# A nanobody against a Sphingomonas receiver domain

An arginine projects from one helix of the target and meets three nanobody side chains at once. It belongs to a response regulator receiver domain-containing protein from Sphingomonas, whose largely helical binding site mixes polar groups with a small hydrophobic patch. The structures and outcomes described here are in silico predictions, with binding judged by a model's score for the interface.

Target sequence: MHILCVDDDPLVRNVTCDMLRDLGHKVSETSNGNQGLSRLRQTGDAIDVLITDIRMPGLDGLRFAQIARGDRPNLPIIFFSAYAPVESPDEFYSIRLQKPCSLGALDAAITKMASRLTPG

Starting nanobody: QVQLVESGGGLVQAGGSLRLSCAASGFTFSSYSMHWYRQAPGKEREWVAAINRGGSGSHYADSVKGRFTISRDNAKNTVYLQMNSLKPEDTAVYYCNVHIVTDEDRGYDYWGQGTQVTVSS

Here is the predicted structure of the unmutated complex.
């Protein structure tokens, strides 16, 4: 799959993206929500799953996800957070994953989200 | 310049219906998802609904799911909110919104002036 990883912390983003690539995914990465929206809105080479930090400067991850959901109502979203705020909803197209996480936990989260992809 | 102008609000009895419109100009309307928000007196502005750029997909807040329908007409640069089975809790100023990201990856929220919806019991 092609996964977009959005996180403003370059060390966390590097580790996360390396784990995703080790699992065999194509990964695009951005450092903020507005760059993430720019990437999601590009034609061609579509994003299958979004992984986003919640607490980011500027456009935070919850507002970013809200806009992204507007663009793609069925886009699977993983909220990757050091904290577990009550505002991070679990729903059919969204789940929360606590960072740091193991490769196995990340793979399980991706597998769960992949089962919810709509073809086409 | 980006402009969003809402209309169609008013006073309606509980159980009634209203259709809101938002006329958009100053940007490529068909390239962006459009959103409705609302703000009741003394409360924070809350998200209500969104529709994707092509109009093929929509998403709703739980409080309005099954009662509200968002749609758009890209030829008229207009987004709509059909509100059915209205409740007094739906009383609020309703806002149309778009989030635009520029070539420099700077993001801007644009809001209309809002249209008042009042639902009497």
């Amino acid at each position: 799959m092609h996964i977009l990883c959005v996180d403003d912390d370059p060390l966390v983003r590097n580790v996360t993206c390396d784990m995703l690539r080790d699992l065999g995914h194509k990964v695009s990465e951005t450092s903020n929500g507005n760059q993430g929206l720019s990437r999601l809105r590009q034609t061609g080479d579509a994003i299958d799953v979004l992984i986003t930090d919640i607490r980011m400067p500027g456009l935070d991850g919850l507002r970013f996800a809200q806009i992204a959901r507007g663009d793609r109502p069925n886009l699977p979203i993983i909220f990757f957070s050091a904290y577990a705020p009550v505002e991070s909803p679990d729903e059919f197209y969204s789940i929360r994953l606590q960072k740091p996480c193991s490769l196995g936990a990340l793979d399980a989260a991706i597998t769960k989200m992949a089962s919810r992809l709509t073809p086409g | 310049q980006v402009q969003l102008v809402e209309s169609g609000g008013g006073l309606v009895q509980a159980g009634g219906s209203l259709r809101l419109s938002c006329a958009a100009s100053g940007f490529t309307f068909s390239s962006y998802s459009m959103h409705w928000y609302r703000q009741a007196p003394g409360k924070e502005r809350e998200w209500v609904a969104a529709i994707n750029r092509g109009g093929s997909g929509s998403h709703y807040a739980d409080s309005v799911k099954g009662r509200f329908t968002i749609s758009r007409d890209n030829a008229k640069n207009t987004v709509y909110l059909q509100m059915n089975s209205l409740k007094p809790e739906d009383t609020a100023v309703y806002y149309c919104n778009v989030h635009i990201v520029t070539d420099e990856d700077r993001g801007y929220d644009y809001w209309g002036q809002g249209t008042q919806v009042t639902v009497s019991s």

Numbering runs sequentially along each chain and follows no antibody scheme. The arginine is target R63, which forms a salt bridge with binder D109 and hydrogen bonds with Y37 and N97. Binder CDR3 also reaches target N34, Q35, L37, S38, L59 and I67, while CDR1 and CDR2 lie against R41 and the stretch from R69 to P73. Every mutation is made in the binder, and each mutant is compared with the baseline, the best design up to that point.

## S33→Q and N52→P

With S33→Q in CDR1 and N52→P in CDR2, predicted affinity falls sharply. S33 normally rests on target G70 and D71, hydrogen bonding to the latter, while N52 pairs its backbone with that of G70 and lies against P73. The mutant cannot be placed confidently. Glutamine may be too long, or proline may distort the loop.

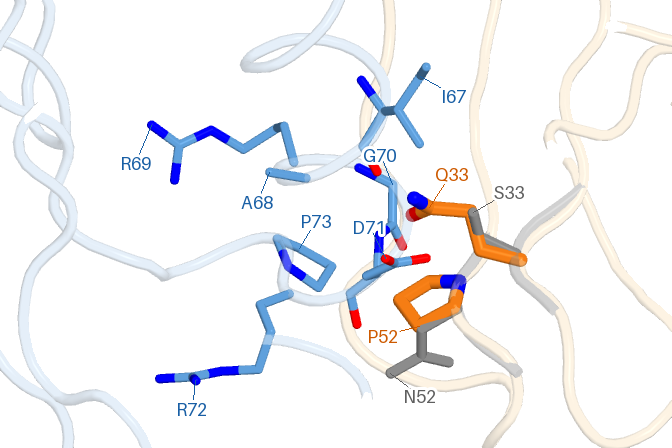
S33→Q and N52→P laid onto the baseline pose near target G70, D71 and P73, with old side chains gray, new ones orange and target residues blue. Each close-up shows one of several predicted models, with close polar atoms joined by dashes; the text follows the consensus of the predictions, so the two can differ.

## G54→Y

G54→Y, in CDR2, is superior by the score and enters the baseline. Neither glycine nor tyrosine makes lasting contact with the target, so the contacts do not explain the gain. Replacing glycine may restrain the loop.

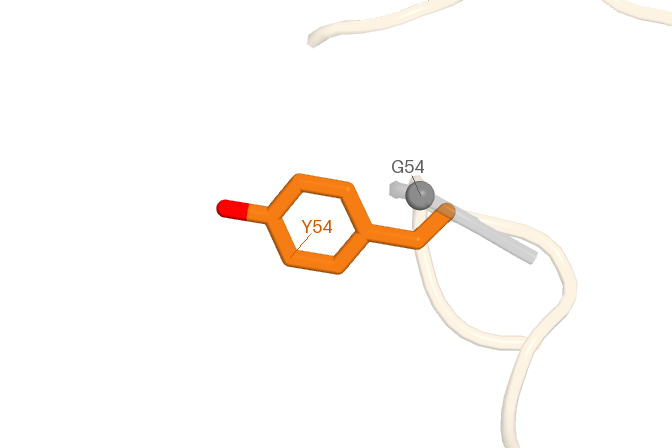
G54→Y, with no target residue close enough to be drawn.

## R53→S

The CDR2 mutation R53→S is expected to hurt binding severely. R53 hydrogen bonds to the backbone of target R41 in the starting design, but only grazes T43 in this baseline. So faint a contact hardly explains why the serine mutant has no reliable pose.

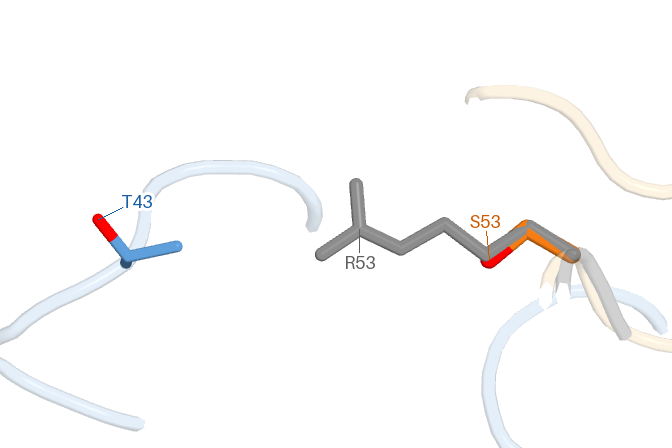
R53→S laid onto the baseline pose beside target T43.

## R106→T

R106→T, in CDR3, is far inferior by the score. The arginine has no persistent target partner, and threonine merely brushes target N34, leaving the loss unexplained. The baseline keeps R106.

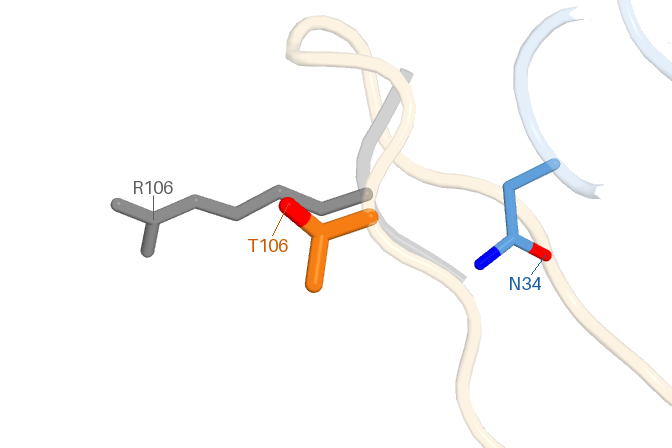
R106→T beside target N34.

## D105→N and D109→G

Combining D105→N and D109→G in CDR3 lowers predicted affinity steeply. D105 lies against target Q35 and hydrogen bonds to S38, while D109 neutralizes R63. Both negative charges are removed, and no dependable pose remains. Glycine cannot form the salt bridge, but its share of the loss cannot be separated from asparagine's.

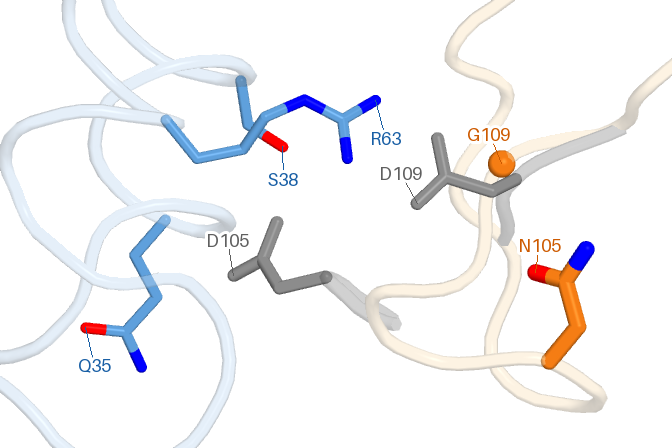
D105→N and D109→G laid onto the baseline pose near target Q35, S38 and R63.

## V101→T and D105→Y

The CDR3 pair V101→T and D105→Y is much inferior by the score. V101 sits against target N34 and L37, where threonine would introduce a hydroxyl beside a hydrophobic side chain. Tyrosine would put a large ring where D105 meets Q35 and S38. Either could be responsible, and the model finds no convincing placement.

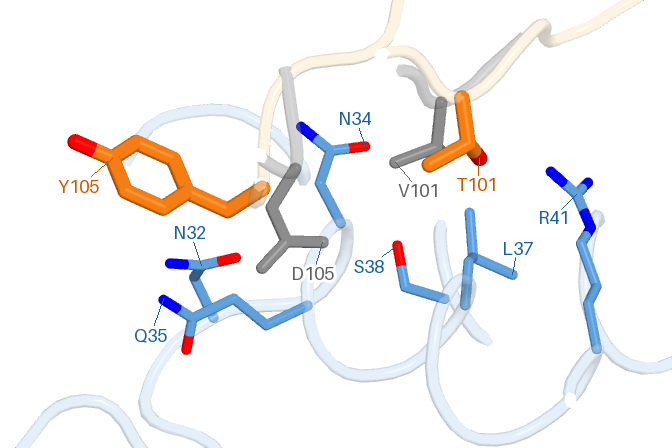
V101→T and D105→Y laid onto the baseline pose near target N34, Q35, L37 and S38.

## Y32→W and S58→T

Y32→W in CDR1 with S58→T in CDR2 is expected to hurt greatly. The Y32 ring lies against target R41, a common arrangement for aromatic and arginine side chains, whereas S58 scarcely reaches P73. Both replacements add bulk, but the mutant's pose is too uncertain to show which matters.

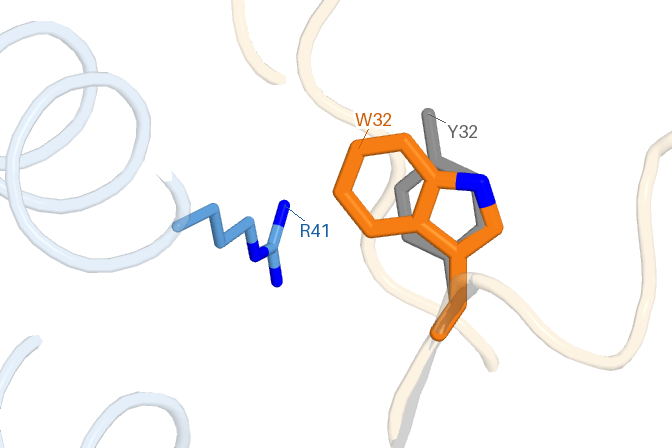
Y32→W laid onto the baseline pose beside target R41.

## H59→Y

Predicted affinity drops heavily with H59→Y in CDR2. The histidine rests against target R69, and tyrosine leaves the complex without a trustworthy pose. Although tyrosine often suits arginine, its longer ring may not fit here.

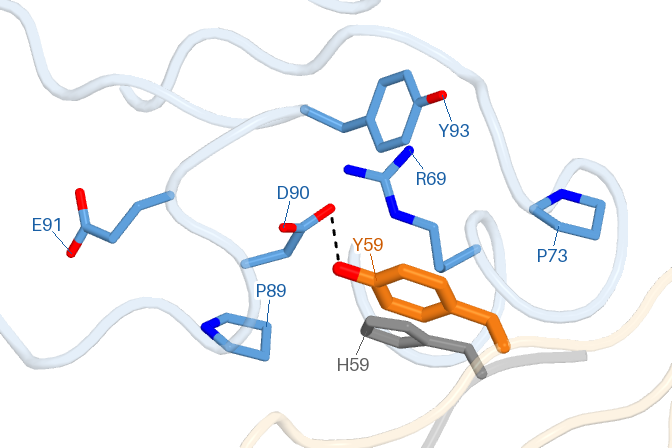
H59→Y near target R69, P73 and Y93.

## H99→Y and R106→T

Together, H99→Y and R106→T in CDR3 raise predicted affinity, and both are carried forward. Y99 retains the histidine's hydrogen bond to target N34, its backbone bond to R41 and its packing against L59 and I67, while adding packing against N34 and L37. T106 only skims N34.

The loop's other contacts also shift. Binder E104 pairs backbones with target Q35, and D105 gives up its Q35 packing and S38 bond for hydrogen bonds to target N32 and, through its backbone, N34. Since R106→T alone scores poorly on the same baseline, tyrosine is the likely source of the gain, perhaps by covering more of the hydrophobic patch while remaining able to hydrogen bond.

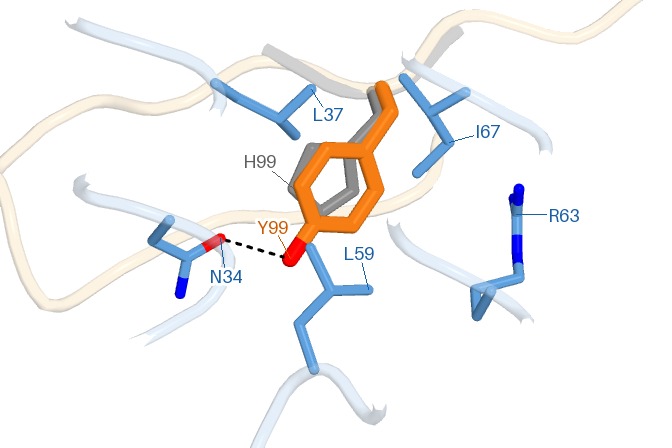
H99→Y among target N34, L37, L59, R63 and I67.

## V101→I and D105→V

V101→I with D105→V, both in CDR3, is markedly inferior by the score. Isoleucine keeps valine's contact with target L37 but loses N34. V105 retains the backbone bond to N34 but cannot reproduce aspartate's hydrogen bonds to N32 and Q35, and binder Y99 loses its backbone bond to R41. The lost polar contacts plausibly contribute, though neither mutation is isolated.

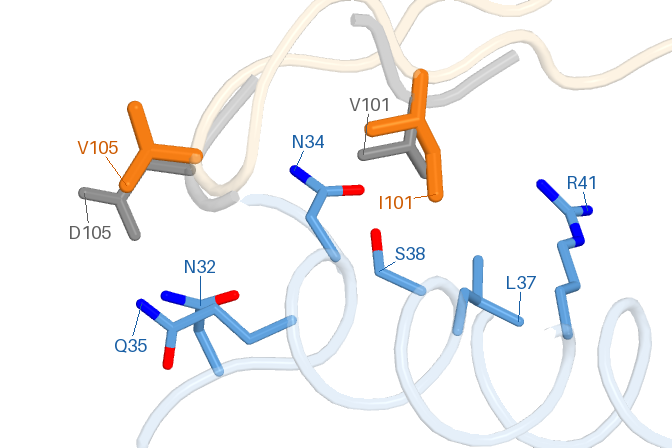
V101→I and D105→V near target N32, N34, Q35 and L37.

## S33→H

S33→H, in CDR1, is expected to hurt binding badly. Serine fits closely against target G70 and D71 and hydrogen bonds to D71, whereas histidine yields no credible pose. As with the earlier glutamine, the space may be too tight for a larger side chain.

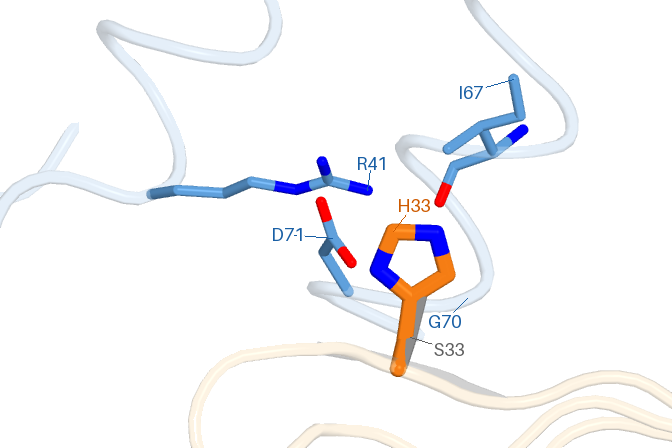
S33→H laid onto the baseline pose near target R41, I67, G70 and D71.

## Y32→W

On its own, Y32→W in CDR1 lowers predicted affinity. Tyrosine's packing against target R41 dwindles to a marginal touch with tryptophan, and binder Y99 loses its backbone bond to the same arginine. The larger ring appears to unsettle both contacts, so the baseline retains tyrosine.

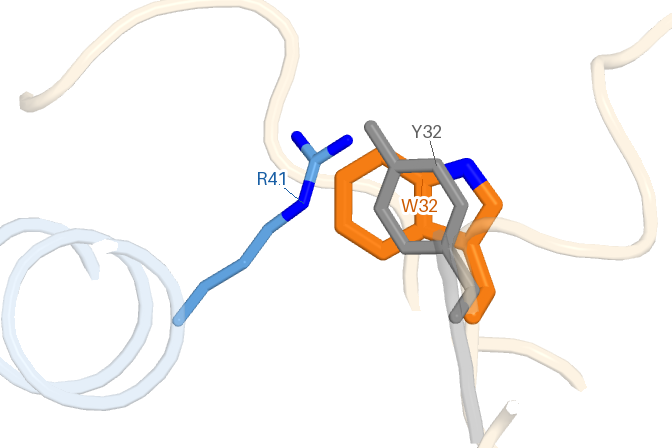
Y32→W beside target R41.

## S58→N and D103→E

S58→N in CDR2 with D103→E in CDR3 is expected to help, and this mutant becomes the baseline. Position 58 still only grazes target P73, and neither acid at 103 holds a target contact.

Elsewhere, binder Y37 gains packing against target Q66. D105 recovers its Q35 packing and S38 bond while losing its hydrogen bonds to N32 and Q35, and E104 loses its backbone pairing with Q35. The benefit seems indirect and cannot be assigned to either mutation.

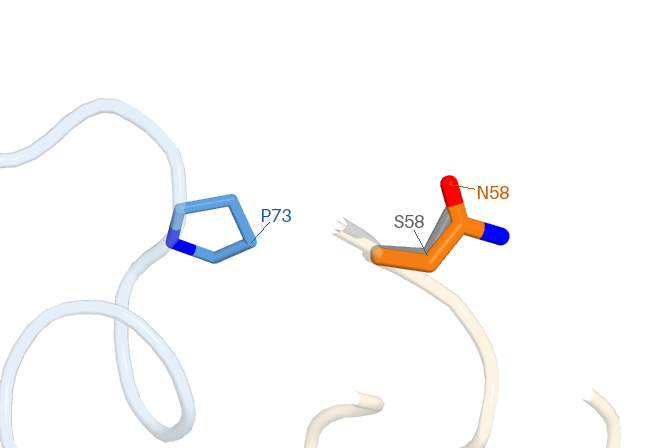
S58→N beside target P73.

## R53→D and Y99→F

R53→D in CDR2 and Y99→F in CDR3 together bring a large fall in predicted affinity. R53 lightly touches target R41 and T43, while Y99 hydrogen bonds to N34 and covers L37, L59 and I67. The mutant reverses a charge and removes a hydroxyl, and has no assured pose. Because serine at 53 also fares poorly, the hydroxyl alone cannot be blamed.

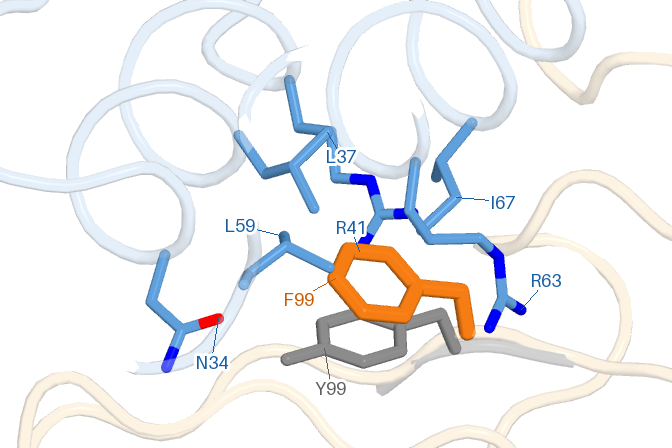
Y99→F laid onto the baseline pose among target N34, L37, L59 and I67.

## R53→S and T102→V

The mutant carrying R53→S in CDR2 and T102→V in CDR3 is inferior by the score. It loses R53's faint contacts with target R41 and T43, and T102's with S38. Binder D105 trades its S38 hydrogen bond for one to Q35. Unlike the earlier R53→S mutant, this one retains a pose, suggesting that the cost of serine depends on the surrounding sequence.

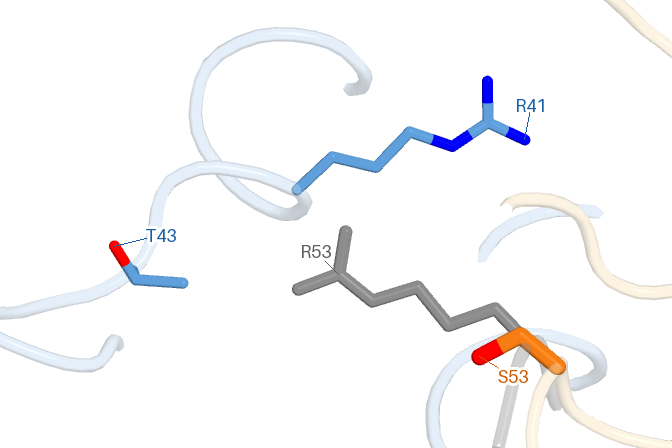
R53→S near target R41 and T43.

## T102→V and T106→E

Predicted affinity declines when T102→V accompanies T106→E in CDR3. Valine again loses the light touch on target S38, while position 106 still just reaches N34. Binder E104 regains its backbone pairing with Q35, but D105 loses its Q35 packing and S38 bond. The hydroxyl of T102 may help position the loop, although valine is never tested alone.

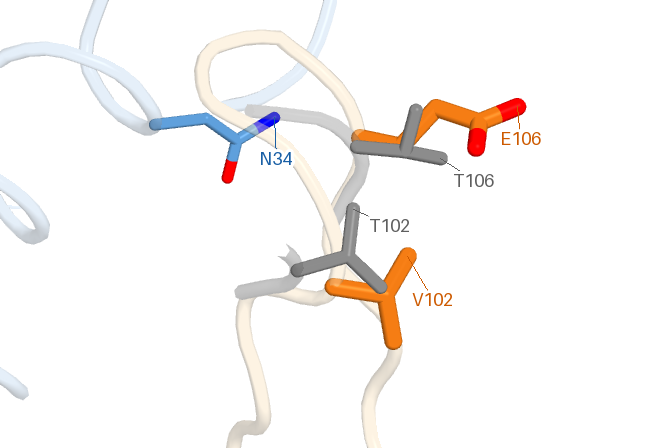
T102→V and T106→E near target N34.

## Y99→M and D105→S

Y99→M with D105→S, both in CDR3, is expected to hurt substantially. Methionine lacks the ring that covers target L37, L59 and I67 and the hydroxyl available to N34. Serine is shorter than the aspartate that meets Q35 and S38, and uncharged. With both altered, no pose is well supported and their effects are inseparable.

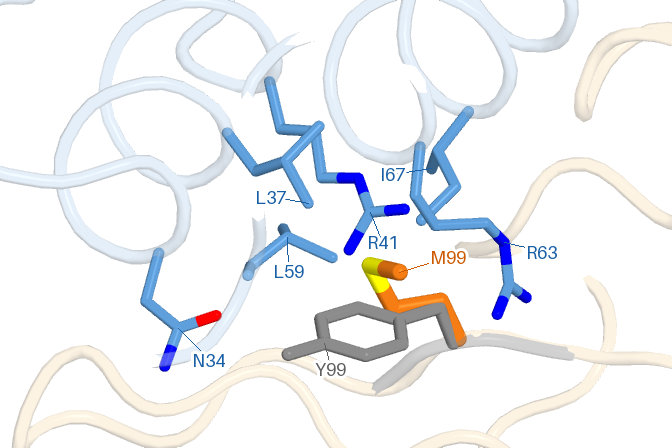
Y99→M laid onto the baseline pose among target N34, L37, L59 and I67.

## N58→Y and G107→D

N58→Y in CDR2 with G107→D in CDR3 is far inferior by the score. Tyrosine, like asparagine, hardly reaches target P73. D107 presses against target N34, which glycine only brushes, and binder D105 loses both its backbone bond to N34 and its S38 bond. The added side chain may crowd the loop, though tyrosine could also contribute.

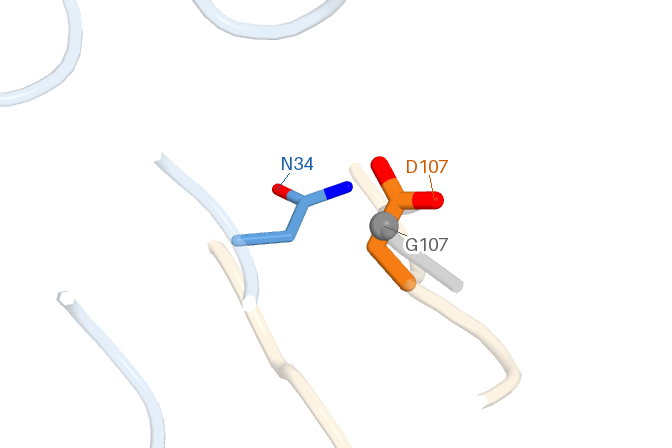
G107→D beside target N34.

## What the predictions favor

The best design carries G54→Y, S58→N, H99→Y, D103→E and R106→T. It is far superior to the starting nanobody by the score, and its interface is predicted with confidence.

Final nanobody: QVQLVESGGGLVQAGGSLRLSCAASGFTFSSYSMHWYRQAPGKEREWVAAINRYGSGNHYADSVKGRFTISRDNAKNTVYLQMNSLKPEDTAVYYCNVYIVTEEDTGYDYWGQGTQVTVSS

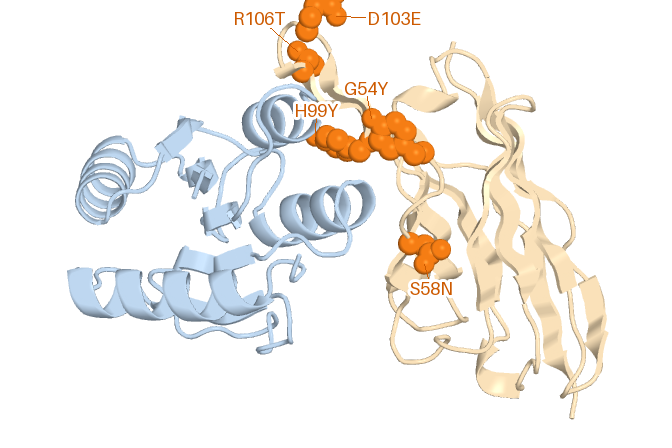
The final complex, with the target pale blue, the binder pale orange and side chains that differ from the start shown as orange spheres.

The predictions favor a ring that can hydrogen bond at binder position 99, with tyrosine covering target L37, L59 and I67 while reaching N34. Beside it, they favor compact, hydrophobic V101 and an aspartate at 105 for the polar surface around Q35 and S38, although these positions are changed only in paired mutants. Target R63 is met by acidic D109 and polar N97 and Y37, while framework residues Y37 and W47 lie against Q66. Apart from D109, these last assignments rest on modelled contacts alone.

Size appears to matter across the other loops. The predictions favor small, hydrogen-bonding S33 against target G70 and D71, tyrosine at 32 against R41, and histidine at 59 against R69, with N52 resting on D71. Peripheral Y54 and R53 are also preferred, for reasons the contacts leave open. The changes to avoid are added bulk at binder positions 32, 33 and 59, serine at 53 and, on the weaker evidence of paired mutations, removal of the acids at 105 and 109, valine at 102 or aspartate in place of G107.